Single and paired replacements in a nanobody against a Bosea DUF6968 domain-containing protein

The target is a DUF6968 domain-containing protein from Bosea.

Target sequence: MIIIQRSLTYKVAAASVEIPITVHLPQHGKHDWSCAYDIAWPDGTRHGFGYGIDSTQALLLALHAIGTDIYTSDYHQSGQLYWERPGQGYGFPVPRTIRDLLIGEDARLFG

Starting nanobody, with residues numbered sequentially along the chain shown: DVQLVESGGGLVQPGGSLRLSCAASESISDVNLLAWYRQGPGEQRELVAVINSGGRPGYADSVKGRFTISRDNAKNMVYLLMSNLRPEDTAVYYCNRFFGFPWGQGTQVTVSS

Backbone model:
Amino acid sequence: MIIIQRSLTYKVAAASVEIPITVHLPQHGKHDWSCAYDIAWPDGTRHGFGYGIDSTQALLLALHAIGTDIYTSDYHQSGQLYWERPGQGYGFPVPRTIRDLLIGEDARLFG
Amino acid sequence: DVQLVESGGGLVQPGGSLRLSCAASESISDVNLLAWYRQGPGEQRELVAVINSGGRPGYADSVKGRFTISRDNAKNMVYLLMSNLRPEDTAVYYCNRFFGFPWGQGTQVTVSS
Repeated sequence: MIIIQRSLTYKVAAASVEIPITVHLPQHGKHDWSCAYDIAWPDGTRHGFGYGIDSTQALLLALHAIGTDIYTSDYHQSGQLYWERPGQGYGFPVPRTIRDLLIGEDARLFG
Repeated sequence: DVQLVESGGGLVQPGGSLRLSCAASESISDVNLLAWYRQGPGEQRELVAVINSGGRPGYADSVKGRFTISRDNAKNMVYLLMSNLRPEDTAVYYCNRFFGFPWGQGTQVTVSS
């Protein structure tokens, strides 16, 4: 069940491609909670999880995992990926120790 | 459940090198983010390096240029190559999915002259 959705824009030559990001309802697992997310990159959808001792932590860490996935991607590194406006970040946090990766509003809000 | 077992720690002098290994009990090919963490004496566990499914890494500022994370999906292995080690790198090192559970025993790295 999708509970959060956002699309990024990726420019390639003369075209623009939308990159859907979806977050699913946190689920109670055997040992912990997990919150699945998908990033539909042009070269293949990435599937990941946030984990936590409760649904709140699993969701929060899923958002951090998304941020980490985006900022480590070739798409971010190309300079052609944006949300709303180029250079303003994507609206997802990263873990504190790698927050120097953040740009624009992400750096202001989560930095 | 993927279980991850760390190894390769030890005592090393400042400026030395170590390669940490992490063996997974099941395939890691479908695990998007894998990471190394460390916990120093009296400190909270912190992310040191992360690697995505495509092999692109992210590093904590304190280890950039000195540490290299890699993954070998065919062998179900994650590695952390540590070079130019400093006393402040002394910690128990853990390998895991992105802040996943459970945590392993870790592997101790001690950097001392």

The structures and binding outcomes described here are all computed predictions, with no measured affinity behind them.

Round 1 makes two replacements in the starting design, asparagine 52 to tyrosine and glycine 100 to serine, and their joint effect on binding is predicted to be strongly unfavorable. Asn52, in CDR2, sits beside the target's Asp69, Thr72 and Ser73 with only slight contact, and Gly100, in CDR3, comes just within reach of the target's Tyr51. The model finds no dependable placement for the variant, so no new contacts can be read. Tyrosine is much bulkier than asparagine and may crowd this spot, but the pair leaves the cause open. The starting design remains the best.

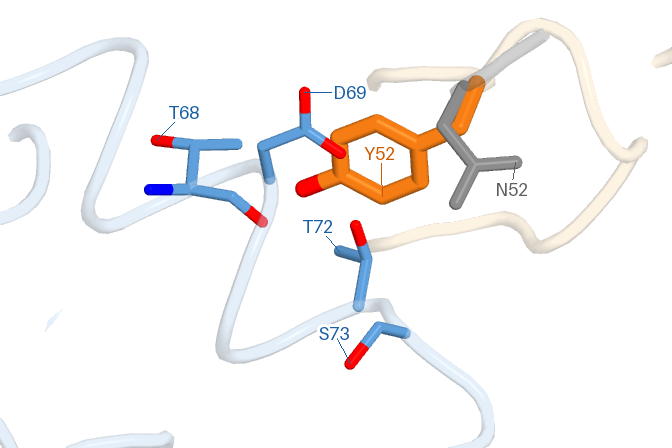
Asparagine 52 to tyrosine, with the old side chain in gray, the new one in orange and the target's Thr68, Asp69, Thr72 and Ser73 in blue, the variant laid onto the earlier design's pose. These views use one predicted model apiece and draw its polar contacts as dashes; the description keeps to bonds found in a majority of the models.

Round 2 tests valine 50 to phenylalanine on the starting design, and with it the binder is expected to bind far less tightly. Val50, in CDR2, is a compact nonpolar residue resting against the target's Thr68. With phenylalanine there, the predicted complex is too uncertain to show what replaces that contact. A likely reason is size, since the aromatic ring needs much more room than valine does. The starting design is kept.

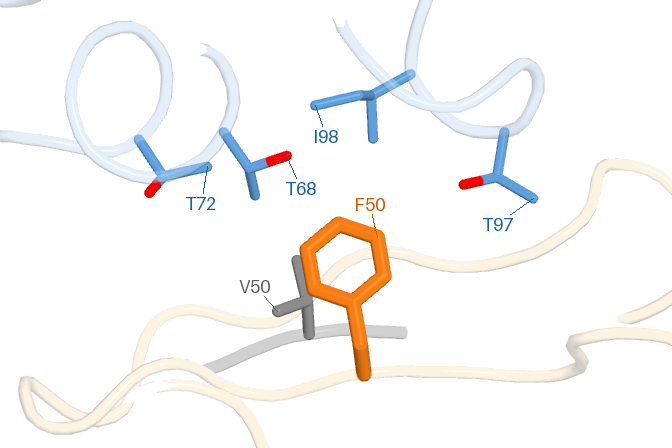
Valine 50 to phenylalanine, shown with the target's Thr68, Thr72, Thr97 and Ile98.

In round 3 the replacement is asparagine 32 to phenylalanine, and this variant is predicted to bind much less strongly than the starting design. Asn32, in CDR1, hydrogen-bonds to two target residues, Tyr37 and Asp69. Phenylalanine has a nonpolar side chain that cannot make either bond, which probably accounts for at least part of the loss. The modelled complex is not reliable enough to say where the ring goes. The starting design stays in place.

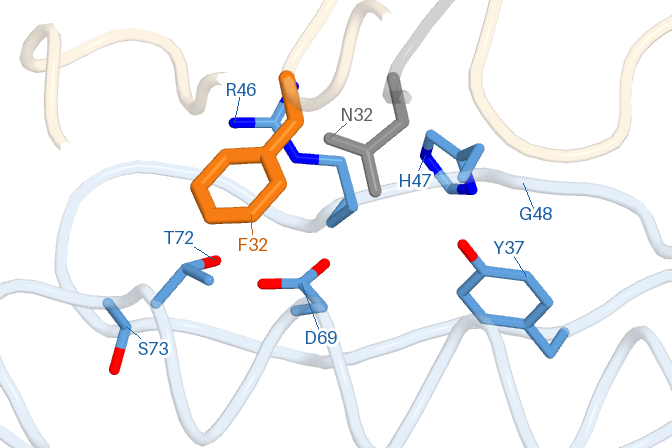
Asparagine 32 to phenylalanine, shown with the target's Tyr37, Arg46, His47, Gly48, Asp69, Thr72 and Ser73.

Round 4 combines asparagine 52 to glutamate with phenylalanine 99 to leucine, a change within the binder that is predicted to decrease its affinity for the target sharply. Asn52 lies lightly against the target's Asp69, Thr72 and Ser73, while Phe99, in CDR3, is in firmer contact with the target's Leu61 and Pro95. No trustworthy arrangement emerges for the pair. Glutamate would bring a negative charge near the negative Asp69, a plausible source of repulsion, though the loss of the aromatic ring at 99 could matter as much. The starting design is still the best.

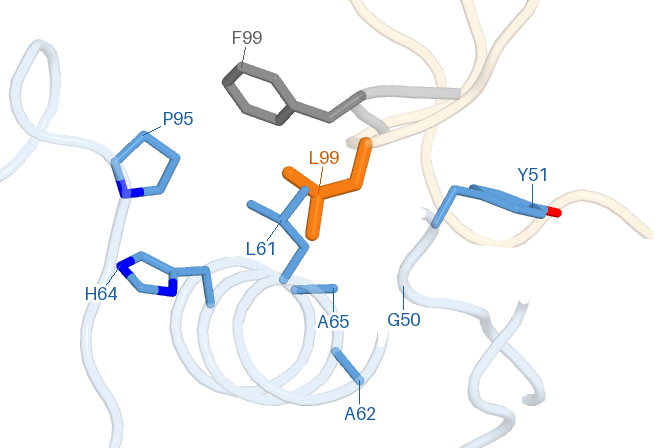
Phenylalanine 99 to leucine, laid onto the earlier design's pose, with the target's Gly50, Tyr51, Leu61, Ala62, His64, Ala65 and Pro95.

Round 5 changes position 99 alone, phenylalanine 99 to serine, and the predicted effect on binding is strongly unfavorable. In the starting design Phe99 covers the target's Leu61 and Pro95, both nonpolar. Serine is small and polar, so it probably cannot supply the same nonpolar surface. The prediction does not settle on a position for this variant, and its remaining contacts are unknown. The starting design carries on unchanged.

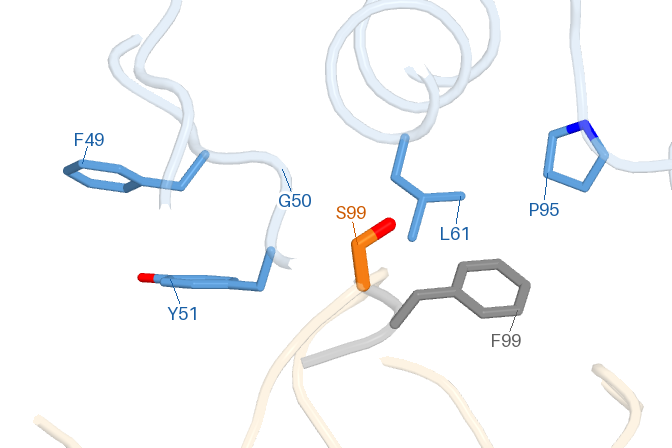
Phenylalanine 99 to serine, shown with the target's Phe49, Gly50, Tyr51, Leu61 and Pro95.

Round 6 pairs glycine 58 to serine with phenylalanine 98 to tyrosine, and with both in place the binder is expected to bind far less tightly. Gly58, in CDR2, only grazes the target's Thr72. Phe98, in CDR3, has much more to lose, lying against the target's His64, Ala65, Thr68 and Pro95. Tyrosine keeps the ring but adds a polar hydroxyl, which may be poorly placed among these neighbors. With no dependable complex and two changes at once, neither can be singled out. The starting design is retained.

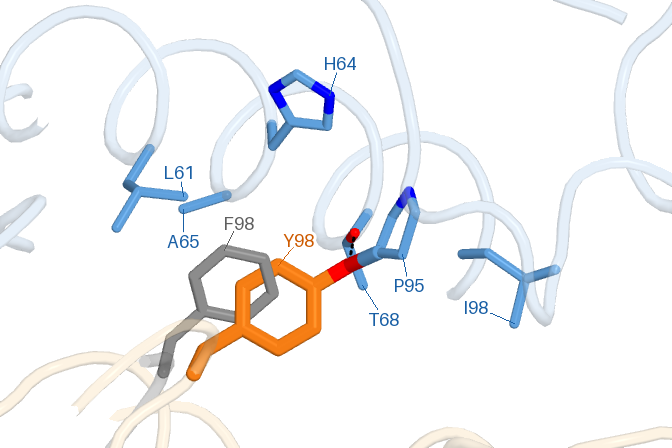
Phenylalanine 98 to tyrosine, shown with the target's Leu61, His64, Ala65, Thr68, Pro95 and Ile98.

Round 7 brings leucine 33 to valine together with valine 50 to leucine, and the double variant is predicted to bind much less strongly than the starting design. Leu33, in CDR1, rests against the target's Ala65 and Thr68, and Val50 shares the contact with Thr68. All the side chains involved are nonpolar, so the difference is one of size and shape: smaller at 33, larger at 50. The fit around Thr68 may be sensitive to that, but the uncertain model cannot confirm it or divide the effect. The best design so far does not change.

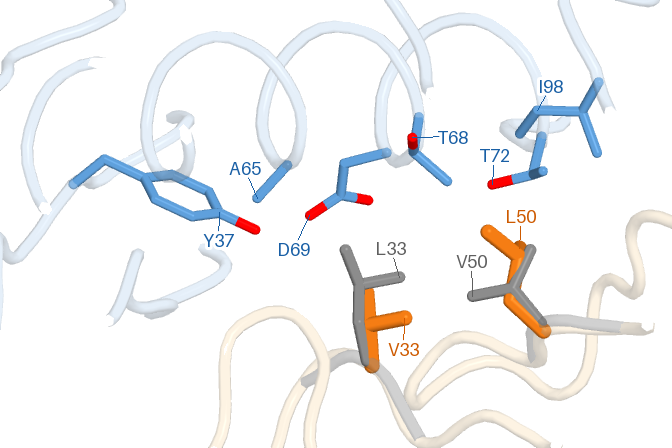
Leucine 33 to valine and valine 50 to leucine, laid onto the earlier design's pose, with the target's Tyr37, Ala65, Thr68, Asp69, Thr72 and Ile98.

Round 8 joins leucine 33 to proline with tyrosine 59 to leucine, and this change within the binder is predicted to decrease its affinity for the target by a large margin. Leu33 is the residue that rests against the target's Ala65 and Thr68. Tyr59, in CDR2, makes only passing contact with the target's Thr97, Ile98 and Asp100. Proline is rigid and may disturb the shape of CDR1, although the second replacement prevents a firm assignment. The variant's own contacts cannot be read with any certainty. The starting design holds its place.

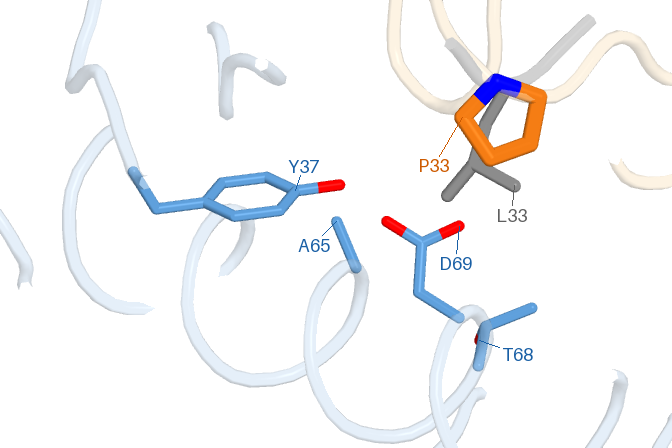
Leucine 33 to proline, shown with the target's Tyr37, Ala65, Thr68 and Asp69.

Round 9 tests phenylalanine 98 to asparagine by itself, and its effect on binding is predicted to be strongly unfavorable. Phe98 lies against four target residues, His64, Ala65, Thr68 and Pro95. Asparagine is smaller, polar and not aromatic, so it probably cannot fill the same space or offer the same nonpolar surface. The model gives no clear view of what the new side chain does instead. The starting design goes forward.

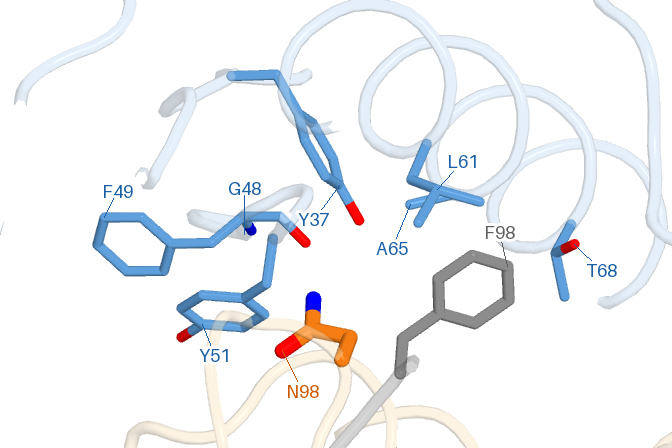
Phenylalanine 98 to asparagine, laid onto the earlier design's pose, with the target's Tyr37, Gly48, Phe49, Tyr51, Leu61, Ala65 and Thr68.

Round 10 makes the replacement arginine 56 to threonine, and with it the binder is expected to bind far less tightly than the starting design. Arg56, in CDR2, forms a salt bridge with the target's Asp74 and also lies along the target's Thr72 and Gln77. Threonine is short and uncharged, so it cannot form that salt bridge, which is the likeliest reason for the drop. The modelled complex is otherwise too unsure to interpret. The starting design remains the one to build on.

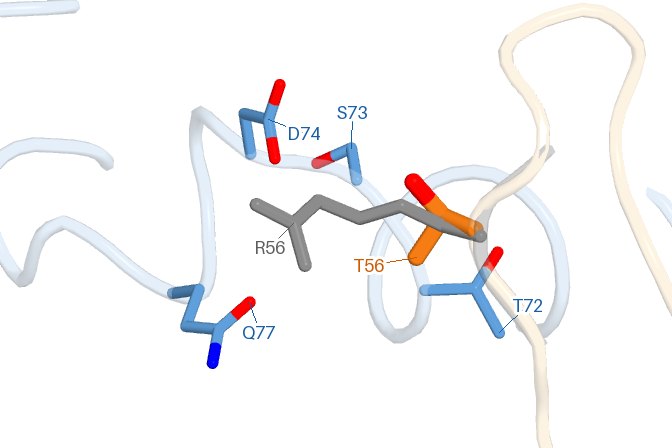
Arginine 56 to threonine, laid onto the earlier design's pose, with the target's Thr72, Ser73, Asp74 and Gln77.

Round 11 combines arginine 56 to lysine with glycine 58 to alanine, and this variant is predicted to bind much more strongly than the starting design. Lys56 keeps the salt bridge with the target's Asp74 but gives up the contacts that Arg56 had with Thr72 and Gln77. Ala58 still touches Thr72 lightly and now also brushes the target's Ile98 and Leu101. The small nonpolar methyl group of alanine may suit those two nonpolar neighbors, but the replacements arrive together and their shares cannot be separated. This becomes the best design so far, and Lys56 and Ala58 are carried forward.

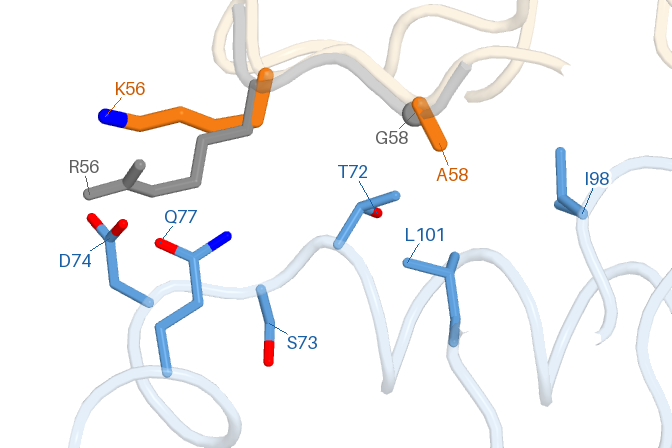
Arginine 56 to lysine and glycine 58 to alanine, shown with the target's Thr72, Ser73, Asp74, Gln77, Ile98 and Leu101.

Round 12 adds arginine 97 to lysine and phenylalanine 99 to methionine, a paired change within the binder that is predicted to decrease its affinity for the target greatly. Arg97, in CDR3, both hydrogen-bonds to the target's Tyr51 and lies against it, while Phe99 covers Leu61 and Pro95. Lysine keeps the positive charge and methionine stays nonpolar, so those general properties seem not to be enough here. No reliable complex is predicted, and the effect cannot be split between the two. The round 11 design is kept.

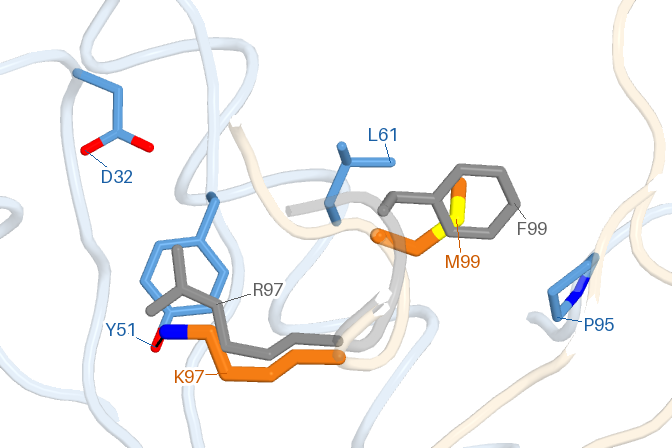
Phenylalanine 99 to methionine and arginine 97 to lysine, shown with the target's Asp32, Tyr51, Leu61 and Pro95.

Round 13 places asparagine 52 to alanine alongside arginine 97 to asparagine, and the predicted effect on binding is strongly unfavorable. In the best design so far, Asn52 hydrogen-bonds to the target's Thr72, and Arg97 keeps its double contact with Tyr51. Alanine cannot make a side-chain hydrogen bond, and asparagine is much shorter than arginine, so both contacts are probably weakened or lost. The model offers no dependable arrangement to check this against. The round 11 design stays the best.

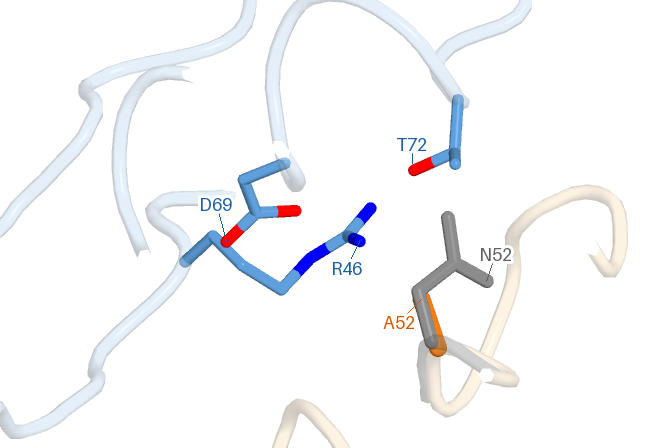
Asparagine 52 to alanine, laid onto the earlier design's pose, with the target's Arg46, Asp69 and Thr72.

Round 14 replaces glycine 100 with phenylalanine, and the binder is then expected to bind far less tightly. This time the contacts can be read. Phe100 gains a place against the target's Tyr51, which Gly100 hardly reached, but Arg97 no longer lies against Tyr51 and Phe101 loses its contact with the target's Asp32. The bulky new ring probably displaces its neighbors in CDR3, so one added contact comes at the cost of two existing ones. The round 11 design is retained.

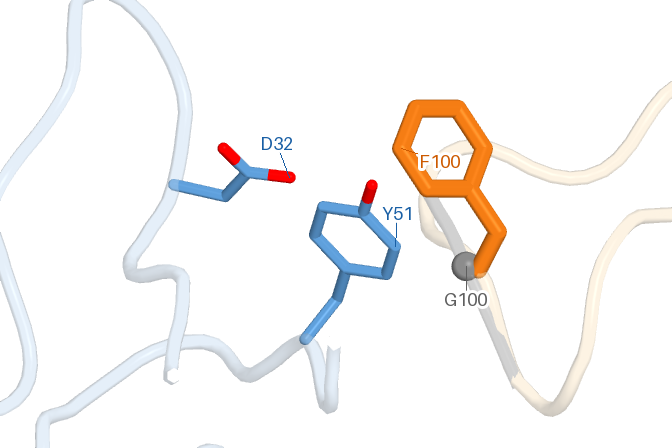
Glycine 100 to phenylalanine, shown with the target's Asp32 and Tyr51.

Round 15 tests glycine 54 to aspartate, and this variant is predicted to bind more strongly than the round 11 design, by a plain margin. Gly54, in CDR2, has no lasting contact with the target. Asp54 forms a salt bridge with the target's Arg46, the same residue that the neighboring Ser53 of the binder hydrogen-bonds to. The attraction between opposite charges is the likely source of the gain, as this is the only replacement made. The variant becomes the best design so far, with Asp54 joining Lys56 and Ala58.

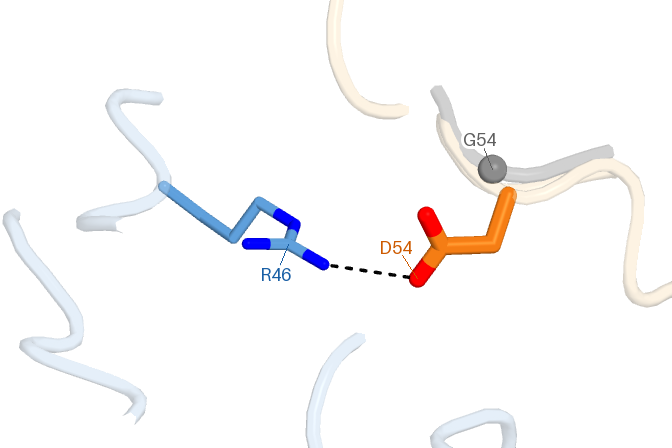
Glycine 54 to aspartate, shown with the target's Arg46.

Round 16 makes the replacement phenylalanine 98 to alanine, a change within the binder that is predicted to decrease its affinity for the target by a large margin. Ala98 loses the contacts with His64, Ala65, Thr68 and Pro95 and only skims the target's Phe49. The neighboring Phe99 picks up contacts with His64, Ala65 and Thr68, taking over much of what Phe98 covered. That is evidently not an equal exchange in the prediction, perhaps because one aromatic ring now serves where two did before. The round 15 design is kept.

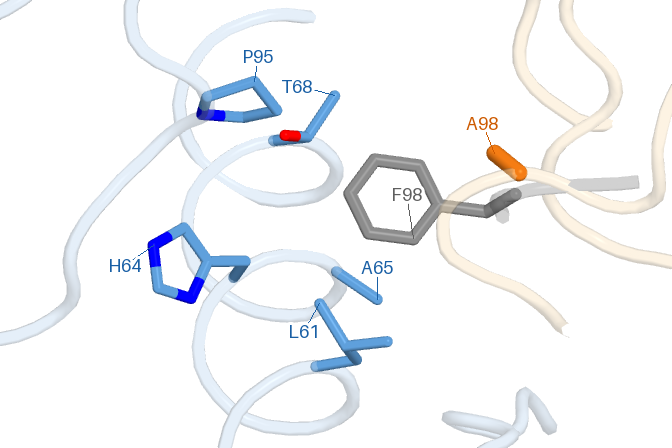
Phenylalanine 98 to alanine, shown with the target's Leu61, His64, Ala65, Thr68 and Pro95.

Round 17 changes asparagine 52 to proline, and the predicted effect on binding is unfavorable, plainly though not drastically so. In the best design so far, the Asn52 side chain hydrogen-bonds to Thr72 of the target, including its backbone. Pro52 only rests against Thr72. Nearby, Asn32 exchanges its hydrogen bond to Tyr37 for one to Arg46, Ser53 loses its hydrogen bond to Arg46, and Lys56 gives up the salt bridge with Asp74 for a backbone-to-backbone hydrogen bond with Thr72. Proline's side chain cannot hydrogen-bond, which probably starts the loss. The round 15 design remains the best.

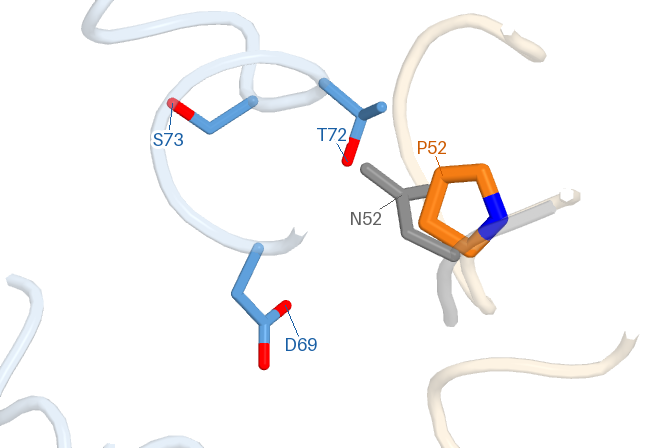
Asparagine 52 to proline, shown with the target's Asp69, Thr72 and Ser73.

Round 18 pairs asparagine 52 to arginine with lysine 56 to arginine, and with both the binder is expected to bind far less tightly. Arg52 gains a good deal on paper: a salt bridge with the target's Asp69, a hydrogen bond to that residue's backbone, and contact with Thr72 and Ser73. Arg56 keeps the salt bridge with Asp74. Against this, Asn52's hydrogen bonds to Thr72 are gone, Ser53 loses its bond to Arg46, and Arg52 now sits near Arg46, where like charges may repel. These contacts do not fully explain so large a drop. The round 15 design is retained.

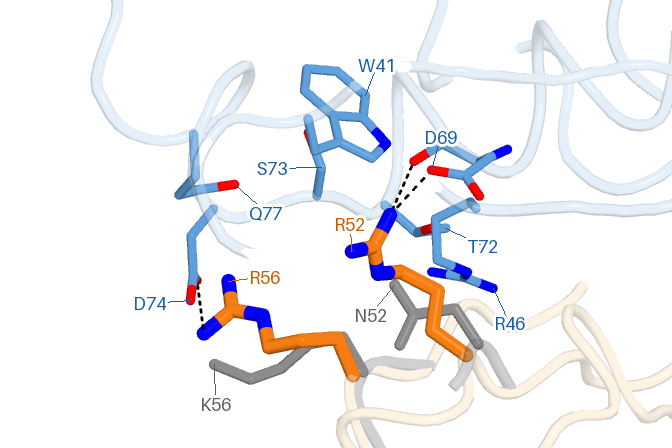
Asparagine 52 to arginine and lysine 56 to arginine, shown with the target's Trp41, Arg46, Asp69, Thr72, Ser73, Asp74 and Gln77.

Round 19 combines alanine 58 to threonine with phenylalanine 101 to lysine, and this variant is predicted to bind much less strongly than the round 15 design. Ala58 makes light contact with the target's Thr72, Ile98 and Leu101. Phe101, in CDR3, lies against the target's Asp32, Tyr51 and Gly52. Lysine has no aromatic ring and carries a charge, so it probably replaces that broad contact poorly, even with Asp32 close by. The complex is not predicted clearly enough to test this, and threonine at 58 may also contribute. The round 15 design is unchanged.

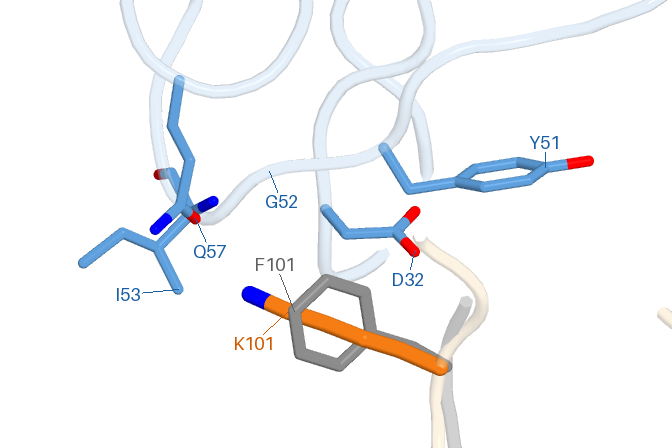
Phenylalanine 101 to lysine, laid onto the earlier design's pose, with the target's Asp32, Tyr51, Gly52, Ile53 and Gln57.

The best design overall is therefore the one from round 15, which carries Asp54, Lys56 and Ala58 and is predicted to bind far more tightly than the starting nanobody: DVQLVESGGGLVQPGGSLRLSCAASESISDVNLLAWYRQGPGEQRELVAVINSDGKPAYADSVKGRFTISRDNAKNMVYLLMSNLRPEDTAVYYCNRFFGFPWGQGTQVTVSS

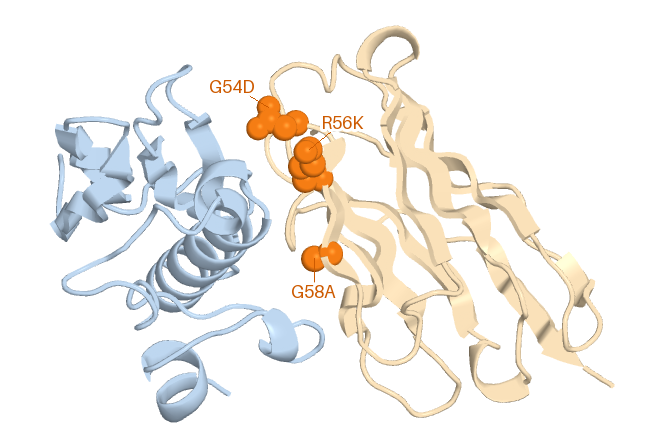
The whole final complex, with the target in pale blue, the binder in pale orange and the side chains that differ from the start as orange spheres.

Taken together, the predictions favor a binder that meets this target with an aromatic CDR3 and a polar, charge-matched CDR2. In CDR3, position 98 should stay phenylalanine: alanine and asparagine each fail there alone, and tyrosine fails in a pair. Position 99 also favors phenylalanine over the target's Leu61 and Pro95. Serine fails alone, while leucine and methionine fail only in company, so the case against them is weaker. Phenylalanine at 101 and arginine at 97, both in contact with Tyr51, look worth keeping, though they were changed only in pairs. Position 100 should stay small, since phenylalanine there costs contacts made by its neighbors; serine was tried only alongside another change.

In CDR2, the clearest single gain is aspartate at 54, facing the target's Arg46. Position 56 needs a positive charge for Asp74. Threonine fails there, and lysine belongs to the best design, but its advantage over arginine is never isolated. Alanine at 58 shares that uncertainty. Asparagine at 52 suits Thr72; proline is worse alone, and tyrosine, glutamate, alanine and arginine all accompany losses in pairs. Valine at 50 should not become phenylalanine, and leucine there is doubtful.

In CDR1, asparagine at 32 is favored for its hydrogen bonds to Tyr37 and Asp69, and leucine at 33 is the safer choice beside Ala65 and Thr68, although it was never changed alone. The framework also contributes: Glu46 pairs with the target's Arg96, Lys64 pairs with Asp100, and the backbone of Leu47 hydrogen-bonds to Thr97. None of these was varied, so their importance is inferred from contacts only. What to avoid, on these predictions, is extra bulk at 50 or 100, lost aromatic surface at 98 or 99, and the loss of positive charge at 56.